Researcher: The target is lysozyme from a Pelagibacteraceae bacterium.

Target sequence: MFKKPNLDFISYIKLKYINLKKRIKTNEGFSARPYKDQLGYYTIGYGHLIKKNESTYLKKNFTKKHFEHLFEKDFCLAVNFYKKFFCSNSFKKNERELLIEMIFQIGGPGVLKFKKMINNIKNNKKYMAALEMKKSIWYKQTPARVENLIKYFLYS

Starting minibinder: KKLTEKELTALAEKILKKYENPETGEIDFMAMSFEEMELVIDAANILEKKFKPEAMELFKGTGLSEEEKEEKAEDVMEEEADKLD

Predicted structure:
Amino acid sequence: MFKKPNLDFISYIKLKYINLKKRIKTNEGFSARPYKDQLGYYTIGYGHLIKKNESTYLKKNFTKKHFEHLFEKDFCLAVNFYKKFFCSNSFKKNERELLIEMIFQIGGPGVLKFKKMINNIKNNKKYMAALEMKKSIWYKQTPARVENLIKYFLYS
Amino acid sequence: KKLTEKELTALAEKILKKYENPETGEIDFMAMSFEEMELVIDAANILEKKFKPEAMELFKGTGLSEEEKEEKAEDVMEEEADKLD
């Protein structure tokens, strides 16, 4: 019989979200060199938006292991935001993962603006929540990304 | 010299506690140095490696490929971690 692991917070997050992290990495793709995303922003690794104080990413090469750690940092930040602003709600696994992935993609403050979507999720109206996502500027800018999230949310 | 797994895990736990807000339980990852974060991630990887072979044993003799067994083992580990909430 499989024994439950003795987990700390970081090990818990790694085990709890194995498949979500794989999905995010696949959707973002990997680049060891800077590139511009669909909106023209400099990006590196697994969808990491290069900050103004991170200009070394434009000048130097870094290892794959470095970008693996950078992804884990970015993902932990998304989970931390979820816990801070959504943890008091009893969201199902697919709902929690949708919110975490949205936080990763558009930032926590951006997700908080989706008030109608969040209300629809709380009221167990998943198809109405998906419709609210499709009304957004985010959907107009990146329709394939949002359709992919809706697919996993509705059918996983 | 390299730390033992026990020493690395203990150090990672100290780092997590150092940056933990005692009122909320929230950990301030932005305040960690990259070196501290690297240690925490390496410790988490060790714990994952300890439990993956046990989970894969559940699919021994199923006729699945090694890749399929790994995927299902990861699903089991994820499901078990969900129960700790």

Modeller: Every structure and every effect on binding discussed here is computed, not measured.

Researcher: The first mutant is F34L/E38L/E74A. Binder F34 rests on target H66 and E38 on H69, while E74 touches I18 and forms a salt bridge with K22. What happens?

Modeller: The modelled interface deteriorates, so the starting design remains the reference. The mutant cannot be placed reliably on the target. Losing an aromatic ring and a charge pair could both matter.

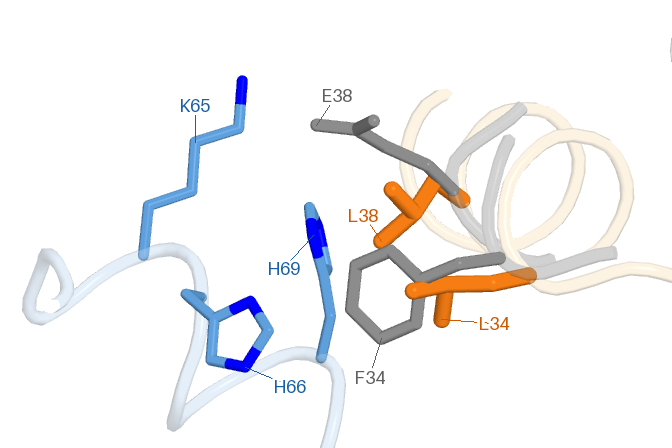
Binder swaps F34L/E38L near target K65, H66 and H69, with old side chains gray, new ones orange and target residues blue. The close-ups each come from a single predicted structure, whose polar contacts are dashed; the text goes by what most predictions agree on, which may be fewer bonds.

Researcher: What about E26D/A44Q? Binder loop residue E26 only grazes target N80 and K84, and A44, in helix 2, sits against I10 and K14.

Modeller: That pair is expected to hurt, and its position on the target is uncertain. Glutamine may be too long for the space alanine occupies.

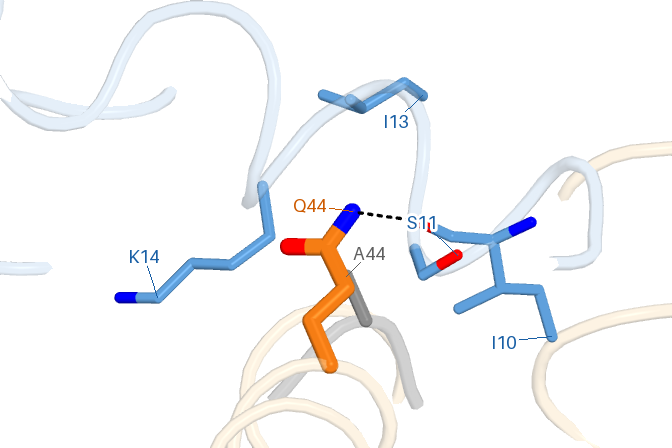
A44Q beside target I10, S11, I13 and K14.

Researcher: Next is D42G/D85G. Binder D42 hydrogen-bonds to target H69, and the terminal D85 pairs with K16.

Modeller: The predicted effect is negative, with no dependable binding geometry. Glycine removes both carboxylates and may also loosen helix 2 at position 42.

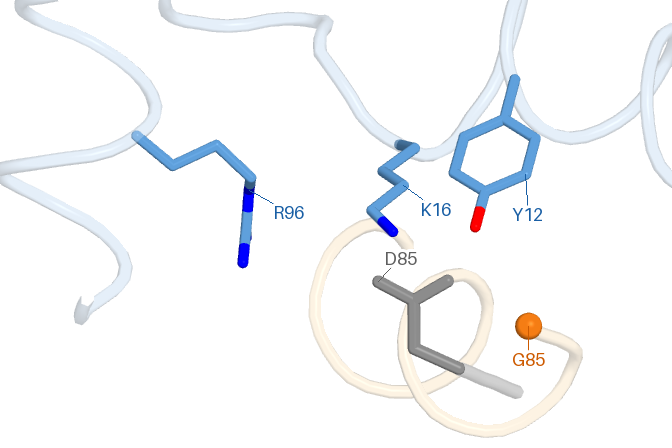
D85G near target Y12, K16 and R96.

Researcher: And A44F/E80M? Binder A44 lies against target I10 and K14, and E80, in helix 3, against F2.

Modeller: The modelled interface deteriorates, and no clear arrangement emerges. Crowding at 44 is again plausible, though E80M may contribute.

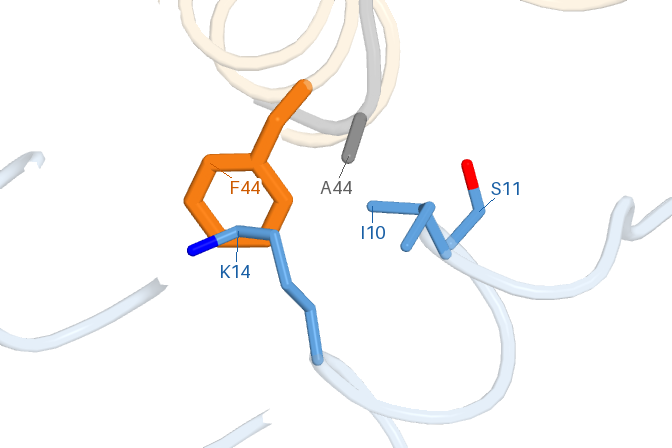
A44F, overlaid on the earlier design's pose, with target I10, S11 and K14.

Researcher: M37F/F51H changes helix 2. Binder M37 contacts target K73, and F51 contacts F2 and P5.

Modeller: The modelled interface improves, and this becomes the reference. F37 spans target E72, K73 and C76, and binder E38 gains a hydrogen bond to H69. H51 has no lasting partner, and binder A55 and E80 leave target F2. The ring at 37 probably covers the target helix better than methionine, but the swaps are not tested apart.

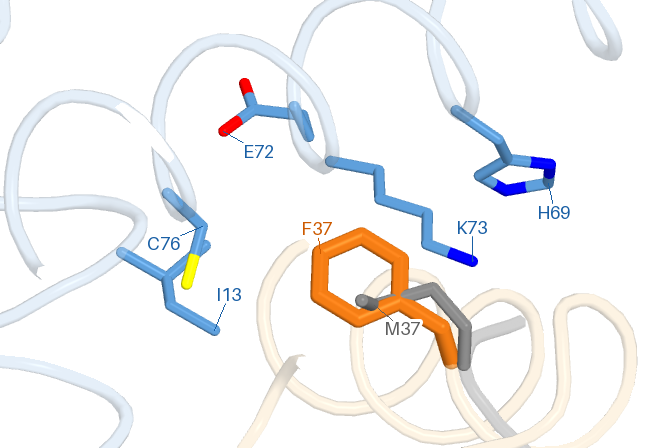
M37F among target I13, H69, E72, K73 and C76.

Researcher: How does E74K/E78H fare? Binder E74 meets target I18 and K22. E78 touches K16 and Y17, hydrogen-bonds to N19 and pairs with K93, though it lies near the acidic E97.

Modeller: It is expected to hurt, so the reference stands. The pose is unresolved, but removing acids that face lysines, and adding a positive charge there, is a likely cause.

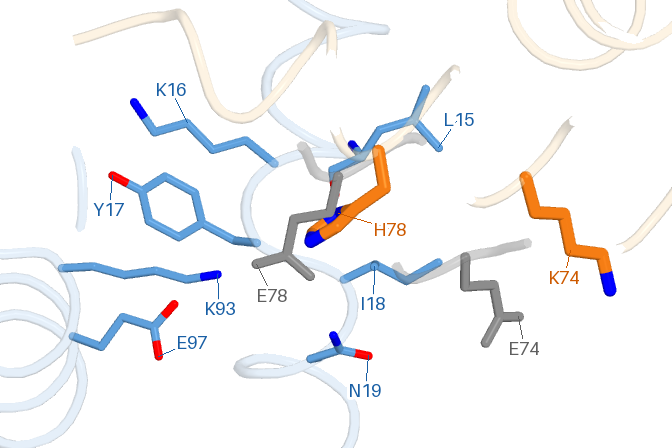
E74K/E78H by target residues L15 to N19, K93 and E97.

Researcher: Then I41Q/E78F. Binder I41 lies on target H69 and E72, and E78 has those same links to N19 and K93.

Modeller: The predicted effect is strongly negative, with no trustworthy placement. Phenylalanine cannot replace the polar bonds of E78, which may explain it. The share due to glutamine is unknown.

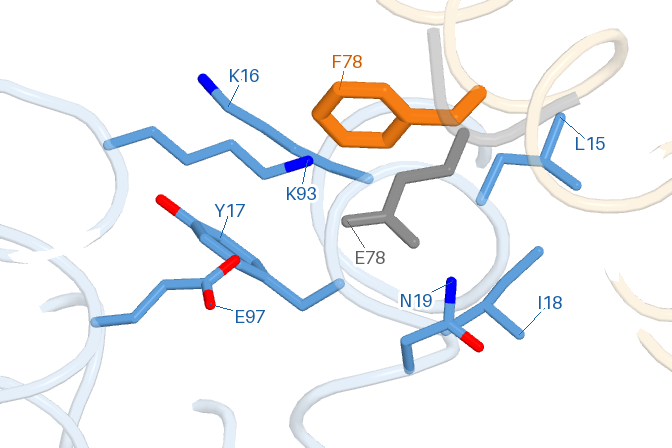
E78F, overlaid on the earlier design's pose, with target L15 to N19, K93 and E97.

Researcher: Consider M32Q/L84D/D85M. Binder M32 brushes target K73, L84 touches F2, and D85 forms a salt bridge with K16.

Modeller: Here the modelled interface deteriorates. Q32 still only brushes K73, and D84 finds no stable partner. M85 reaches F9, I13 and K16, but that packing apparently fails to repay the lost leucine contact and salt bridge.

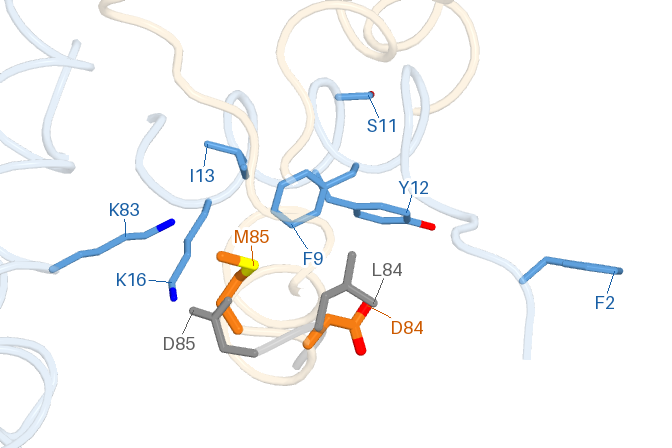
L84D/D85M with target F2, F9, Y12, I13, K16 and K83.

Researcher: What of A44E/L47Y? In the reference, binder A44 touches target K14, and L47 has no consistent contact.

Modeller: This is expected to hurt badly, and the binder has no well-defined position. Glutamate could in principle pair with K14, but both swaps add bulk to one face of helix 2, which may keep it from seating.

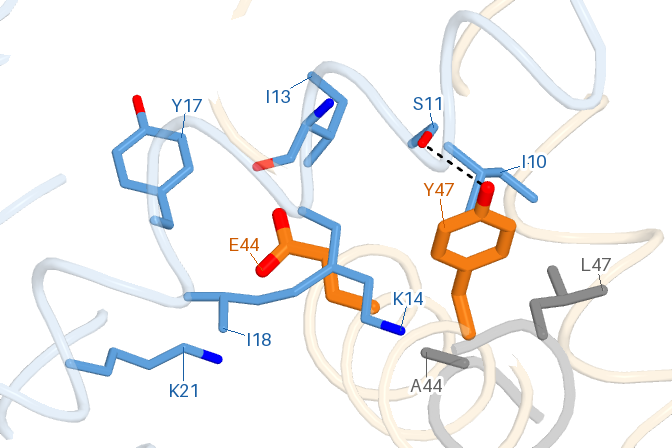
A44E/L47Y near target I10, S11, I13, K14, Y17, I18 and K21.

Researcher: Now I41D/E54K. Binder I41 rests on target H69 and E72, while E54 has no regular partner.

Modeller: The modelled interface improves greatly, making this the new reference. D41 keeps those contacts, hydrogen-bonds to H69 and forms a salt bridge with K14, despite the like charge of E72 nearby. Binder E48 loses its bridge to K14 and E38 its bond to H69, while I27 and F29 regain target N80. K54 stays unengaged, so D41 is the likelier cause. Its charge may be what matters, since the mutant with neutral glutamine there fares poorly, although that one also lacks E78.

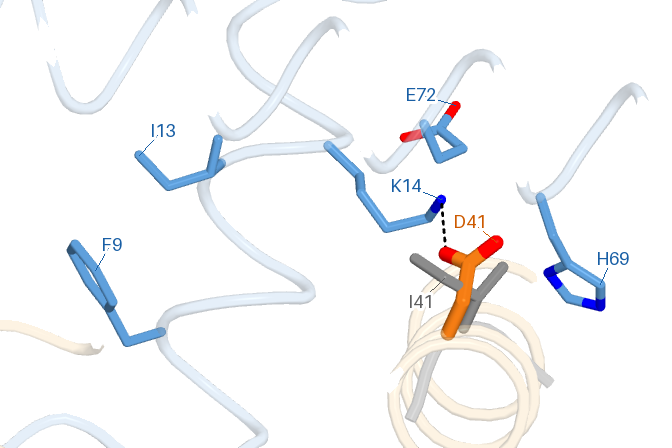
I41D among target F9, I13, K14, H69 and E72.

Researcher: Take L16F/E78I/L84F. Binder L16, in helix 1, touches target N6, L7 and I10. E78 bonds to N19 and K93, and L84 now rests on Y12.

Modeller: The predicted effect is large and negative. F16 keeps the same neighbours, F84 moves to P5, D8 and F9, and binder D85 gains a bridge to K83. I78 touches only K16, so losing the bonds to N19 and K93 probably outweighs any gain.

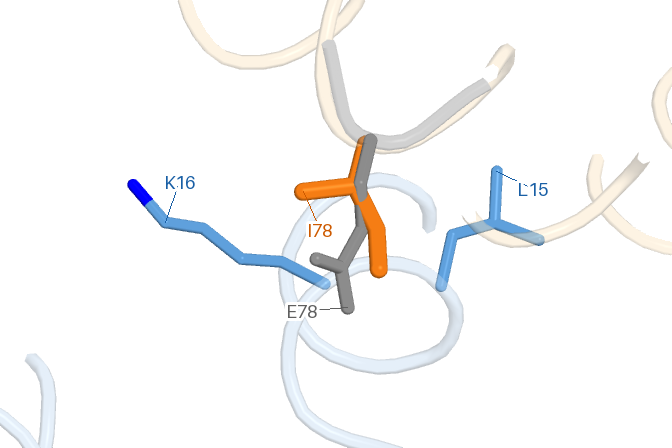
E78I with target L15 and K16, the old binder overlaid on the new pose.

Researcher: And M30E/E38Q/L47A? Binder M30 contacts target L77, E38 contacts H69, and L47 now touches L7 and S11.

Modeller: These swaps are expected to help, and all are carried forward. E30 and Q38 keep their partners, and A47 retains S11. Binder F29 gains target I13, while L16 and A43 lose L7. A smaller residue at 47 may let the helix settle, but the contacts give no clear explanation.

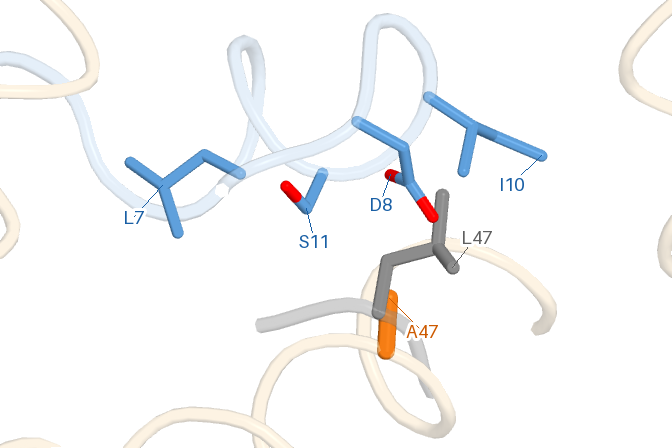
L47A beside target L7, D8, I10 and S11.

Researcher: Next, A44F/E78D. Binder A44 now just skims target I10 and K14. E78 lies along K16 to I18, hydrogen-bonds to N19 and the backbone of Y17 and I18, and pairs with K93.

Modeller: The modelled interface deteriorates. F44 contacts I10, I13 and K14, and binder H51 gains a hydrogen bond to S11, but F29 loses I13. D78 keeps K93 and the Y17 backbone while losing its hydrogen bonds to I18 and N19. Aspartate seems too short, and F44 may displace F29.

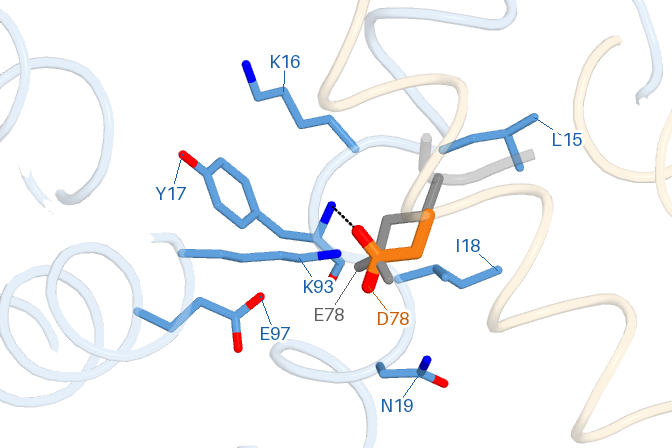
E78D by target L15 to N19, K93 and E97.

Researcher: What about L58R/D75P? Binder L58 lies against target F2, K3 and K4, and D75 hydrogen-bonds to N19.

Modeller: The predicted effect is negative. The binder shifts and neither new residue holds a contact. Binder E13 and L16 pick up target L7, but F29 loses I13 and A81 loses L15. Arginine is probably repelled by the lysines, and proline may distort helix 3.

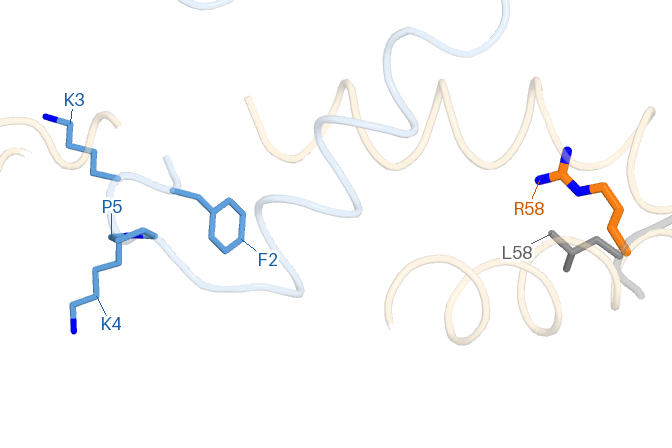
L58R near target F2, K3, K4 and P5.

Researcher: And E30I/A81L? Binder E30 touches target L77, and A81 sits against L15 and K16.

Modeller: That is expected to hurt severely. I30 keeps L77 and L81 adds Y12, while binder F29 loses I13. Leucine might wedge helix 3 outward, but these modest contact changes hardly explain so large a drop.

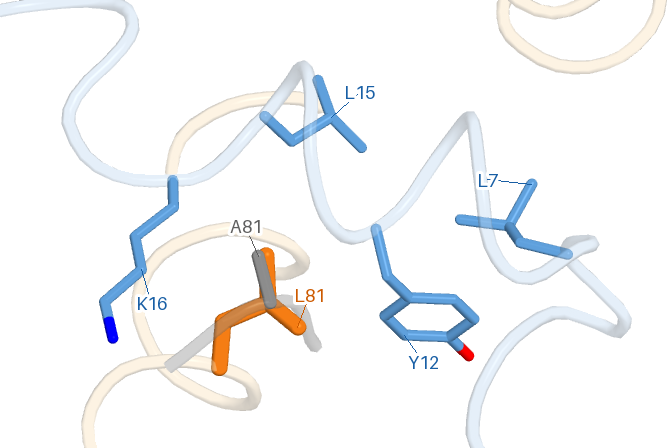
A81L among target L7, Y12, L15 and K16.

Researcher: Which design is best overall?

Modeller: The one carrying M30E/M37F/E38Q/I41D/L47A/F51H/E54K. Its interface is confidently modelled and predicted to be far better than the starting one.

Final sequence: KKLTEKELTALAEKILKKYENPETGEIDFEAMSFEEFQLVDDAANIAEKKHKPKAMELFKGTGLSEEEKEEKAEDVMEEEADKLD

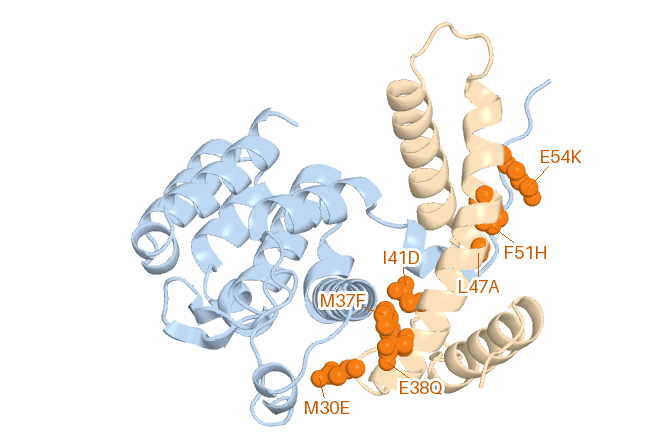
The whole final complex, with target pale blue, binder pale orange and side chains that differ from the start as orange spheres.

Researcher: So what does this target want from a binder?

Modeller: The predictions favor acids facing its lysines: binder D41 between target K14 and H69, D42 by K65 and H69, E74 at K22, and D82 and D85 at K16. They favor a full-length glutamate at 78, reaching N19 and K93, with D75 also bonding to N19.

For packing, they favor aromatic rings at binder 29, 34 and 37, covering target I13 and the helix from H66 to C76, and leucines at 58 and 84, against F2 and Y12. Alanine appears to suit 44, 47 and 81.

They disfavor bulk at those small positions, removal of these acids, positive charge facing target lysines, and glycine or proline at helical contact sites. Every swap comes with others, so each single-position preference remains an inference.